# Antibody mutations against a Stage 0 sporulation protein A homolog

The target is a Stage 0 sporulation protein A homolog from Eubacteriales, possibly a single domain of it.

Target sequence: MNILTWDGLADIDSFHGERVMIIDDNEINLEVMQTIFNDFGLHTDAFVSGQKALESYQNSEPFSYQFILIDLNLYGMDGYDIAKFIRSADRQDSKEIPIYAVTANLLPSAKMKATECEMNGYVDKPVNYAALLEMIHSVLGV

Starting antibody Fv, with heavy chain (HC) and light chain (LC) each numbered sequentially: VH: DVKLQESGGGLVQPGGSLKLSCAASGFTFSNFAMSWVRQTPEKRLEWVAYISKRGSSTYYPDTVKGRFTISRDNAKNTLYLQMNSLKEDTAMYYCARVTILFVGEKLFDVWGAGTTVTVSS VL: DIQMTQSPSSLSASLGGKVTITCKASQDIDDHLAWYQHKPGKGPRLLIHYAAFRQPGIPSRFSGSGSGRDYSFSISNLEPEDIATYYCLQSYNPFTFGGGTKLEIK

Backbone model:
């Protein structure tokens, strides 16, 4: 545990409409996360389906999506496959968009698979939203 | 472009004082904790000081605690390091932006090119 | 304080080859381990964080692994621009750099 403390919720300033994608087949989880993210000034596109998320990505302008959060326990399409698809896309932002996995358990094999799929990191469940928002702030450089 | 530019280095006598500055541009300075890191003549890197986003918390290793003071002026996008009672502090001093790339992980993602401080009689 | 022991202190290797650098922590640091590249006249460059995760734009020939106290960093298919000094950093409590490894290409 890092001895340096967080600056708390008072340091979680508003975002300025940065567009983010969240993918989770649990509609309640999506609604909660989207509400919190939007309350802090993100423009959050939420998808229950990996297929719908990828369609939205393909139809978006390069660099429109600035952060992607993918629940690894998706029914149907594997969350790792979504990351691979985005990373292999023939467009300017395919290698640059931060892609983070949401997982209940970070095992060494899951970490290795995420790096092979060129994901940028993990978010542990249950989600600590103050810590998550601070991380997104840092990753986006805002 | 995200940029950090240090200034204020120079030659100083033992026991003397020096104040370093770091100008930040290309990002919202007040959203990031900041740090000073130095490289000794032996090419070792040493963390020297940390300051929270709002300046409410500061941390130092024992080697400089009580002699160095980190501060920031968020209105001017500037980080400072006041160094007093200088002794074995000769080094290249880097300004660094602290980032959180994994929840709970604090580390330095953007660095300046450094400013040299030489303590010599 | 957490001590970081980085080995070796210097390396010489051929273009196209592979090198491995290690860092050992004095205690478990829970993957809070980063790798930096440092070239003269510039600030250090973050390559890898959380033991294994590459920063955007870092080629896949740079890799990191390890857990607990023992961590490794490798560069495969060495290129001339890889000439630099490399440092590990623990950020578990609070910050300690390894002693550095100077890489030369022969």
């Amino acid at each position: 545990m890092n001895i340096l403390t967080w600056d708390g919720l008072a340091d979680i300033d508003s975002f300025h409409g940065e567009r983010v994608m969240i993918i989770d087949d649990n509609e309640i989880n999506l609604e909660v996360m989207q509400t919190i993210f939007n309350d802090f000034g993100l423009h959050t596109d939420a998808f229950v389906s990996g297929q719908k998320a990828l369609e939205s990505y393909q139809n978006s302008e390069p660099f429109s999506y600035q952060f992607i959060l993918i629940d690894l326990n998706l029914y149907g399409m594997d969350g790792y496959d979504i990351a691979k698809f985005i990373r292999s896309a023939d467009r300017q932002d395919s290698k640059e968009i931060p892609i983070y996995a949401v997982t209940a358990n970070l095992l060494p094999s899951a970490k290795m698979k995420a790096t092979e799929c060129e994901m940028n990191g993990y978010v542990d469940k249950p989600v600590n939203y103050a810590a998550l928002l601070e991380m997104i702030h840092s990753v986006l450089g805002v | 472009d995200v940029k950090l530019q240090e200034s204020g280095g120079g030659l100083v006598q033992p026991g003397g004082s020096l104040k370093l500055s770091c100008a930040a541009s290309g990002f919202t300075f007040s959203n990031f904790a900041m740090s000073w890191v130095r490289q000794t003549p032996e090419k070792r890197l040493e963390w020297v000081a940390y300051i929270s986003k709002r300046g409410s918390s500061t941390y130092y290793p024992d080697t400089v605690k009580g002699r160095f003071t980190i501060s920031r002026d968020n209105a001017k996008n500037t980080l400072y390091l006041q160094m007093n009672s200088l002794k074995e502090d000769t080094a290249m001093y880097y300004c660094a932006r602290v980032t959180i790339l994994f929840v709970g992980e604090k580390l330095f993602d953007v660095w300046g090119a450094g400013t040299t401080v030489t303590v010599s009689s | 304080d957490i001590q970081m022991t980085q080995s070796p202190s210097s390396l010489s290797a051929s273009l196209g080859g592979k090198v491995t650098i290690t860092c050992k922590a004095s205690q478990d640091i829970d993957d809070h381990l980063a790798w930096y590249q440092h070239k003269p006249g510039k600030g250090p460059r973050l390559l890898i964080h959380y033991a294994a995760f590459r920063q955007p734009g870092i080629p896949s020939r740079f890799s990191g692994s390890g857990s607990g106290r023992d961590y490794s960093f490798s560069i495969s298919n060495l290129e001339p621009e890889d000439i630099a000094t490399y440092y590990c950093l623990q950020s578990y409590n609070p910050f300690t750099f390894g002693g550095g490894t100077k890489l030369e290409i022969k």

All structures and binding effects described here are computed predictions, not laboratory measurements.

## 1. LC Y50M

Problem: What happens when LC Y50M puts a flexible methionine in place of a CDR-L2 tyrosine?

Solution: The mutant scores below the starting design, which remains the working design. Methionine gives up the aromatic ring and hydroxyl, but neither antibody has a reliable placement on the target, so contacts cannot explain the drop.

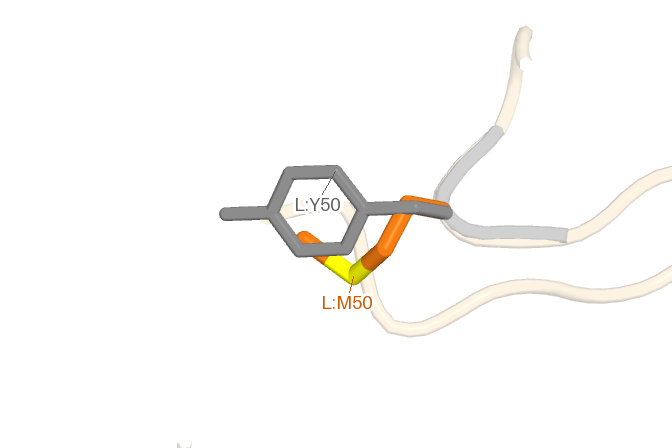
LC Y50M with the old binder overlaid on the new pose and no target residue near enough to draw; close-ups show old side chains in gray, new ones in orange and target residues in blue. Dashes in these pictures mark polar contacts in a single prediction; the text follows the consensus of the predictions, so the two can differ.

## 2. HC I100L and LC F53Y/Y92F

Problem: How do the conservative mutations HC I100L in CDR-H3, LC F53Y in CDR-L2 and LC Y92F in CDR-L3 fare together?

Solution: They rank lower than the working design and are dropped. They move a side-chain branch, add one hydroxyl and remove another. The binding mode stays uncertain, and no single mutation can be blamed.

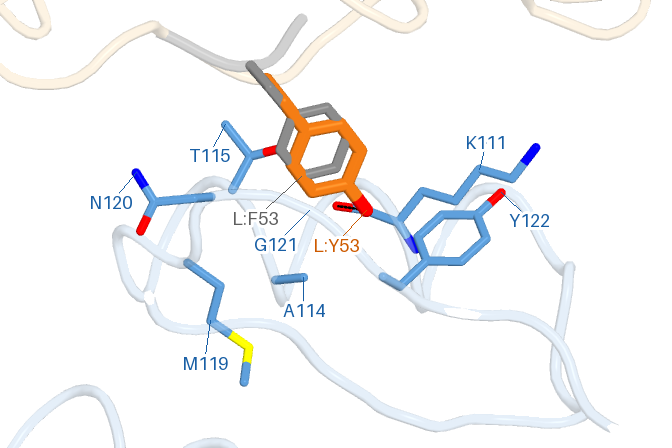
LC F53Y with target K111, A114, T115, N120 and Y122.

## 3. HC L107I

Problem: What does HC L107I, a swap between isomers in CDR-H3, do?

Solution: It is predicted to be deleterious and is not kept. Isoleucine branches closer to the backbone and can restrict a loop's shape, but with no dependable model of the complex the cause is unknown.

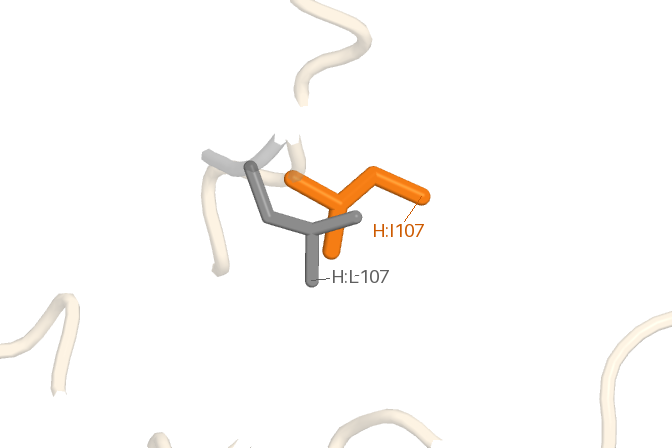
HC L107I, with the old binder overlaid on the new pose and no target residue within drawing range.

## 4. LC D31L/A52V/F53L

Problem: What is the effect of LC D31L/A52V/F53L, which places aliphatic side chains in CDR-L1 and CDR-L2?

Solution: This mutant scores below the working design and is set aside. A negative charge and an aromatic ring disappear while position 52 grows bulkier. No convincing pose emerges to show which change matters.

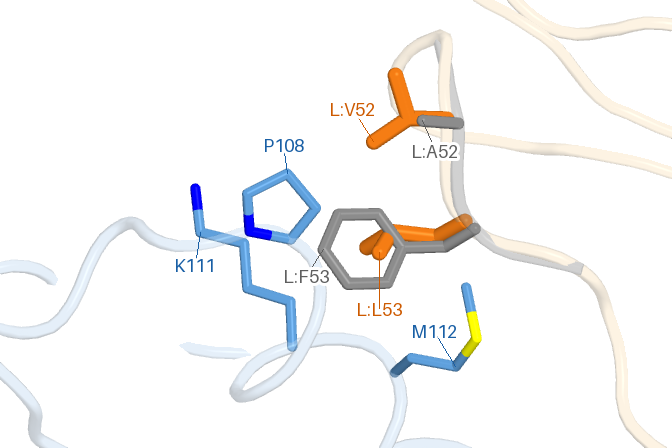
LC F53L and A52V with target P108, K111 and M112, the old binder overlaid on the new pose.

## 5. HC S52R/G104F and LC F53S

Problem: How does the antibody respond to HC S52R in CDR-H2, HC G104F in CDR-H3 and LC F53S in CDR-L2?

Solution: The combination ranks lower, so the starting sequence is still the working design. Small HC residues become large, and an LC ring gives way to a small polar group. The docking remains too uncertain to supply a reason.

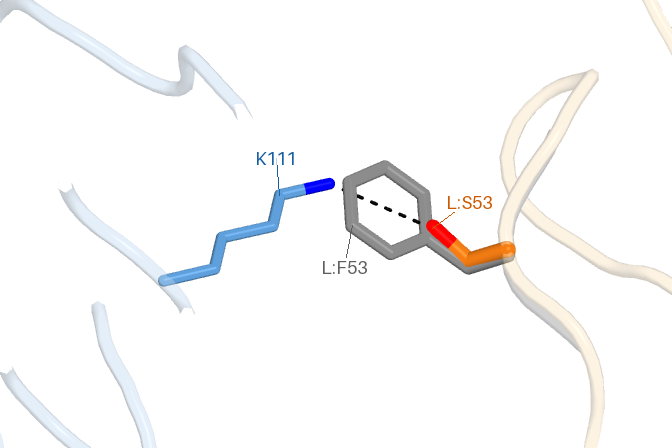
LC F53S with target K111, the old binder overlaid on the new pose.

## 6. HC T99S

Problem: What follows when HC T99S removes a methyl group near the start of CDR-H3?

Solution: The mutation is predicted to be beneficial, and the mutant becomes the working design. The antibody now has a well-defined pose, in which HC S99 hydrogen-bonds to S138 on the target's C-terminal helix. Serine keeps the hydroxyl with less bulk, which may help the loop settle against that helix.

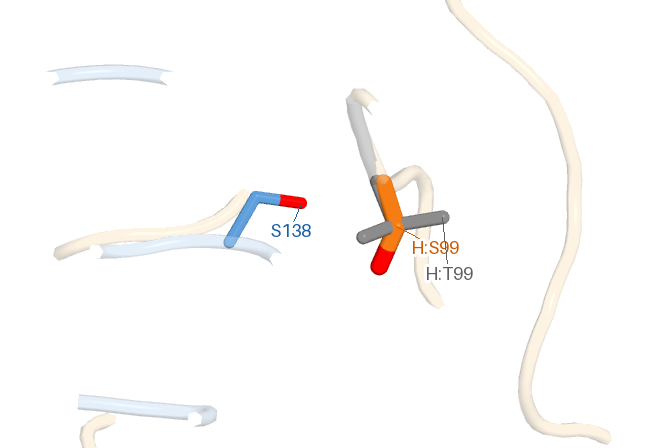
HC T99S with target S138.

## 7. HC K106W and LC Y50E/P94S

Problem: What comes of combining HC K106W in CDR-H3 with LC Y50E in CDR-L2 and LC P94S in CDR-L3?

Solution: The set is predicted to be roughly neutral and is not adopted. HC K106 lies against target L4 and hydrogen-bonds to the backbone of target T5. Tryptophan loses that bond but covers target N2 as well as L4, and LC N93 gains contact with target M1.

Elsewhere the interface thins. LC Y50 rests on target Y122, whereas glutamate only grazes target K111 and Y122. LC P94 sits against target I3 and L4, whereas serine just brushes I3. The bond from HC S99 to target S138 also goes. Gains and losses may simply cancel.

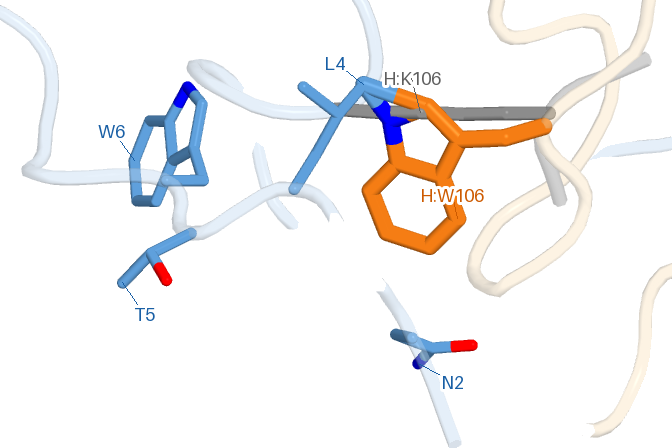
HC K106W with target N2, L4, T5 and W6.

## 8. HC F102P

Problem: How does HC F102P, a proline in the middle of CDR-H3, compare with the working design?

Solution: It scores far below and is rejected. HC F102 lies against target Y122, and with proline the antibody no longer has a credible pose. Removing the ring while constraining the backbone probably disrupts the loop's fit in this sequence context.

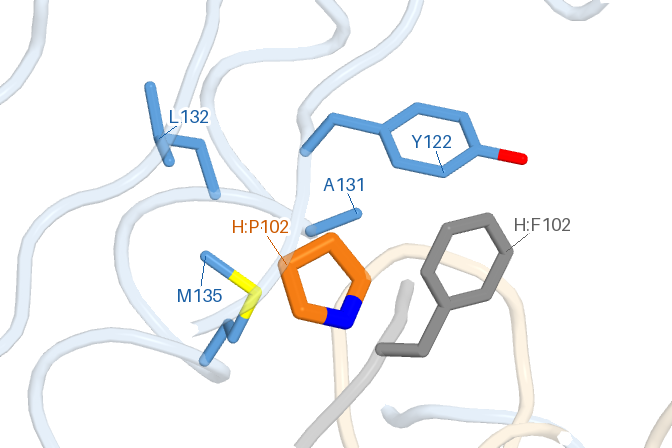
HC F102P with target Y122, A131, L132 and M135, the mutant overlaid on the earlier design's pose.

## 9. HC I100V/F102P/V103P

Problem: What happens when CDR-H3 takes HC I100V/F102P/V103P all at once?

Solution: The mutant ranks far higher and becomes the working design. HC V100 does what isoleucine did, touching target E134 and M135 and bonding through its backbone to target S138. Position 102 leaves target Y122 and, as proline, nestles against target Y100, M135 and V139, a hydrophobic patch between strand and helix. Position 103 shifts from target A131 to Y122.

HC F32 also reaches target V142, and LC Y50 gains hydrogen bonds to target Y122 and, through its backbone, K111. The gain comes despite losing HC Y50's contact with target L4, HC S99's bond to target S138 and HC L101's backbone bond to target Y100.

Adjacent prolines may hold the loop in a shape that suits the patch. Since HC F102P alone is strongly deleterious in the predictions, the credit belongs to the combination.

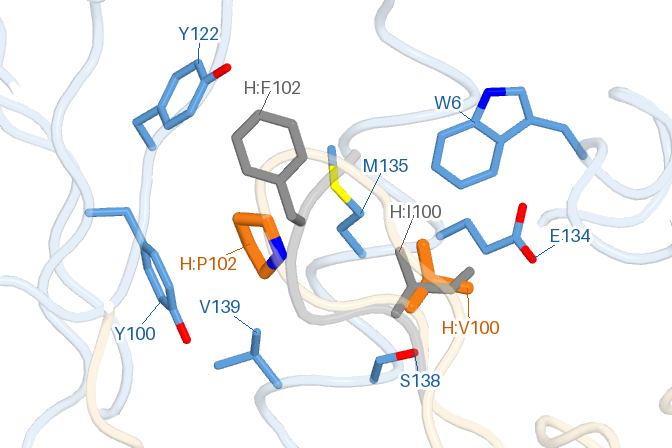
HC I100V and F102P with target W6, Y100, Y122, E134, M135, S138 and V139.

## 10. HC P103N

Problem: What does HC P103N, a polar and more flexible residue in CDR-H3, change?

Solution: The mutation is predicted to be strongly deleterious, so proline stays. Asparagine still touches target Y122, and new contacts form between HC L101 and target M135, HC P102 and target A131, and LC F53 and target A114. However, HC T28, N31 and F32 in CDR-H1 all lose target V142. These distant changes suggest that proline helps position the whole antibody.

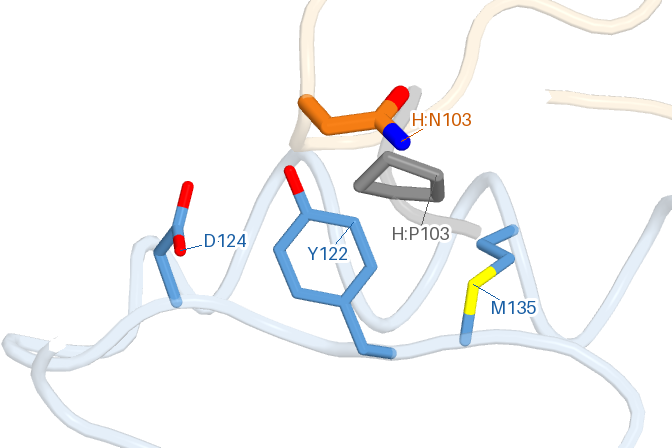
HC P103N with target Y122, D124 and M135.

## 11. HC V100T

Problem: How does HC V100T, which trades a methyl for a hydroxyl in CDR-H3, perform?

Solution: It scores below the working design, and valine is retained. Threonine preserves the contacts with target E134 and M135 and the backbone bond to S138. Yet HC P102 moves from target Y100, M135 and V139 to Y122, while HC P103 picks up target A131 and M135. A polar group beside the methionine may be enough to dislodge the loop from its hydrophobic seat.

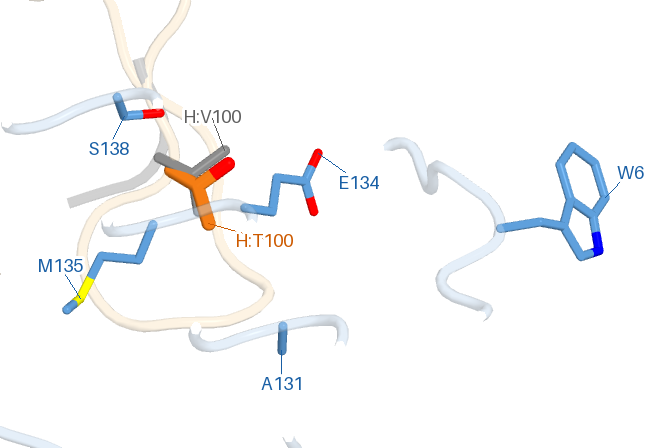
HC V100T with target W6, A131, E134, M135 and S138.

## 12. LC F53Y

Problem: What does LC F53Y do on its own in the current CDR-L2?

Solution: The mutant ranks far lower and is discarded. LC F53 fits among target L106, K111, T115, N120, G121 and Y122. Tyrosine keeps these contacts except L106, and LC Y50 loses its backbone bond to target K111. The site seems to have little room for a hydroxyl, which gains no hydrogen bond to offset its burial.

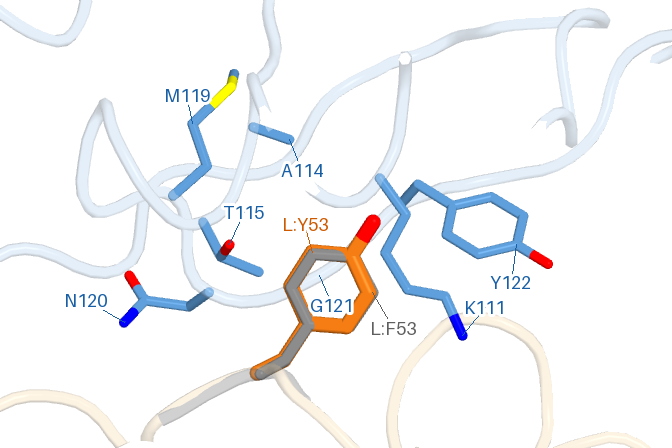
LC F53Y with target K111, A114, T115, M119, N120, G121 and Y122.

## 13. HC N31Y/P102I/P103M

Problem: What results from HC N31Y/P102I/P103M, which enlarges a CDR-H1 residue and replaces both CDR-H3 prolines?

Solution: This mutant scores far below the working design and is not carried forward. At HC position 31, tyrosine keeps asparagine's contacts with target D13 and V142 and adds H137, but loses the hydrogen bond to the V142 backbone. HC position 102 moves from target Y100, M135 and V139 to G121 and Y122, and position 103 from target Y122 to A131 and L132.

HC Y50 and Y59 gain contact with target L4, and HC K106 bonds to its backbone. These additions apparently fail to make up for the displaced loop, though the mutations cannot be judged separately.

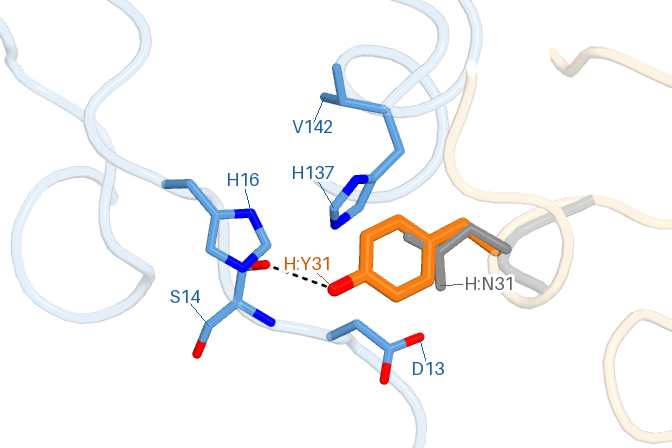
HC N31Y with target D13, S14, H16, H137 and V142.

## 14. LC F53L

Problem: How does LC F53L, hydrophobic but not aromatic, fare by itself in CDR-L2?

Solution: It is predicted to be highly deleterious, and phenylalanine remains. The ring spans the site from target L106 and K111 across to Y122, whereas leucine leaves the complex without a reliable pose. Taken with the tyrosine result, this suggests a need for a flat, nonpolar ring.

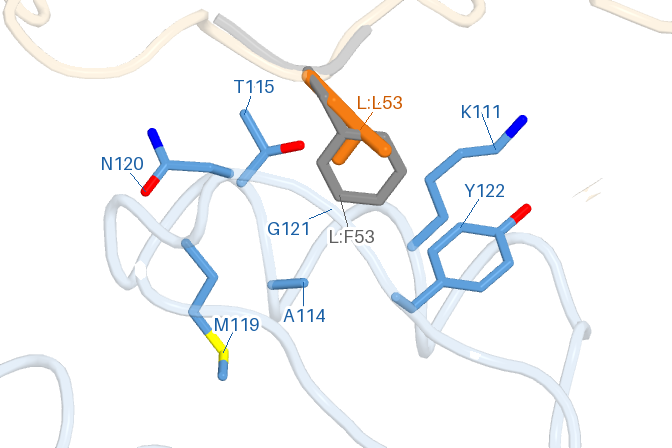
LC F53L with target K111, A114, T115, M119, N120, G121 and Y122.

## 15. LC R54Y

Problem: What is the effect of LC R54Y, an aromatic residue in place of a CDR-L2 arginine?

Solution: The mutant ranks much lower, leaving the working design unchanged. LC R54 hydrogen-bonds to the backbone of target T115, near the end of a helix, where exposed carbonyls suit a long, positively charged donor. Tyrosine keeps the main-chain bond to target N120 but loses the one to T115, a plausible cause of the drop. HC Y50 and Y59 gain contact with target L4, evidently without compensating.

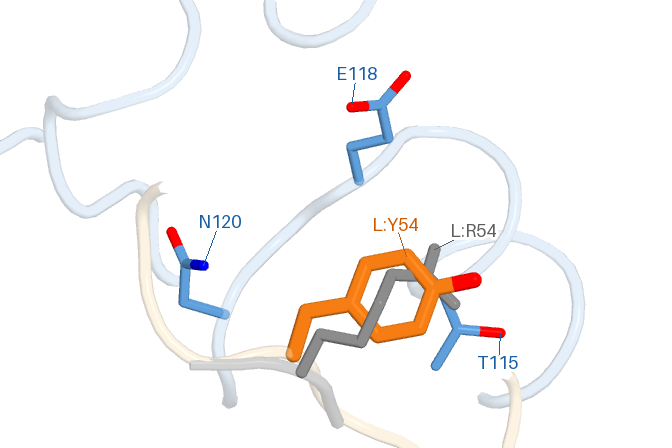
LC R54Y with target T115, E118 and N120.

## 16. LC P94L

Problem: What happens when LC P94L introduces a longer hydrophobic side chain into CDR-L3?

Solution: It scores above the working design and is kept. In the current pose proline makes no consistent target contact, while leucine reaches target I3. In CDR-H2, HC K53 and R54 also gain salt bridges to target D7. Nonpolar contact with I3 may steady the target's N-terminal segment and so favor those charge pairs.

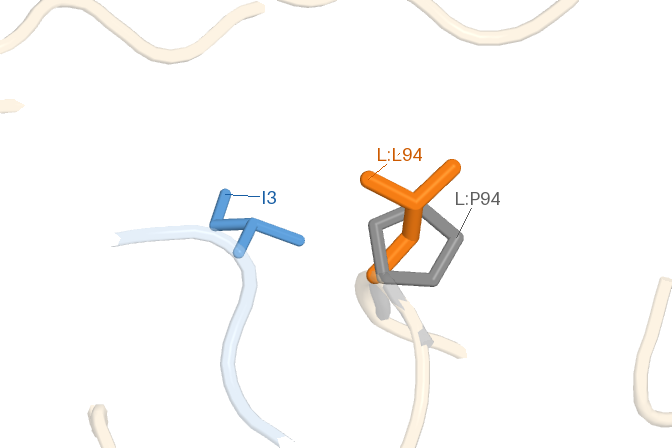
LC P94L with target I3.

## What this target wants from a binder

The best design overall carries HC T99S/I100V/F102P/V103P and LC P94L. It ranks far higher than the start and has a confidently predicted interface.

Final sequence: VH: DVKLQESGGGLVQPGGSLKLSCAASGFTFSNFAMSWVRQTPEKRLEWVAYISKRGSSTYYPDTVKGRFTISRDNAKNTLYLQMNSLKEDTAMYYCARVSVLPPGEKLFDVWGAGTTVTVSS VL: DIQMTQSPSSLSASLGGKVTITCKASQDIDDHLAWYQHKPGKGPRLLIHYAAFRQPGIPSRFSGSGSGRDYSFSISNLEPEDIATYYCLQSYNLFTFGGGTKLEIK

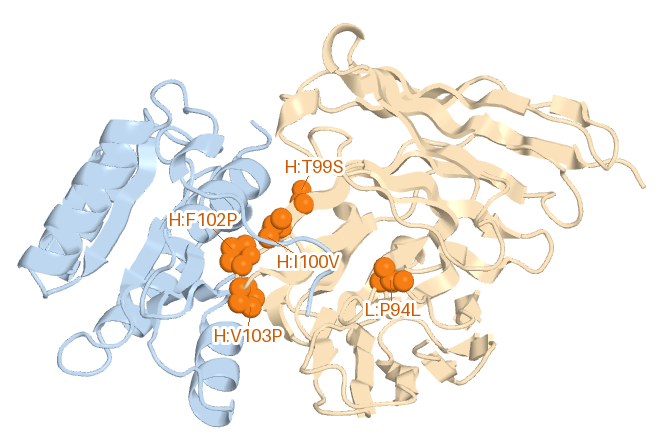
The whole final complex, with the target in pale blue, the binder in pale orange and side chains that differ from the start as orange spheres.

The predictions favor a compact, nonpolar, conformationally restricted CDR-H3. HC V100 meets target W6 and M135 and bonds through its backbone to S138. HC P102 occupies the patch of target Y100, M135 and V139, and HC P103 rests on target Y122. Serine at HC 99 accompanies the first well-defined pose, although its own hydrogen bond does not persist.

In CDR-L2, the models favor phenylalanine at LC 53, between target K111, T115 and Y122, and arginine at LC 54 to bond with the target T115 backbone. Nearby, LC Y50 hydrogen-bonds to target K111 and Y122, and LC D31 pairs with the charge of K111.

At the edges, target I3 draws hydrophobic side chains: LC L94 and F95, and HC Y50 and Y59. Target D7 pairs with the positive HC K53 and R54, while HC T28, N31 and F32 cover target V142.

The predictions disfavor tyrosine or leucine at LC 53, tyrosine at LC 54, polar threonine at HC 100, asparagine at HC 103, and proline at HC 102 without its accompanying loop changes. Extra contacts elsewhere do not rescue mutants that disturb the CDR-H3 or CDR-L2 anchors.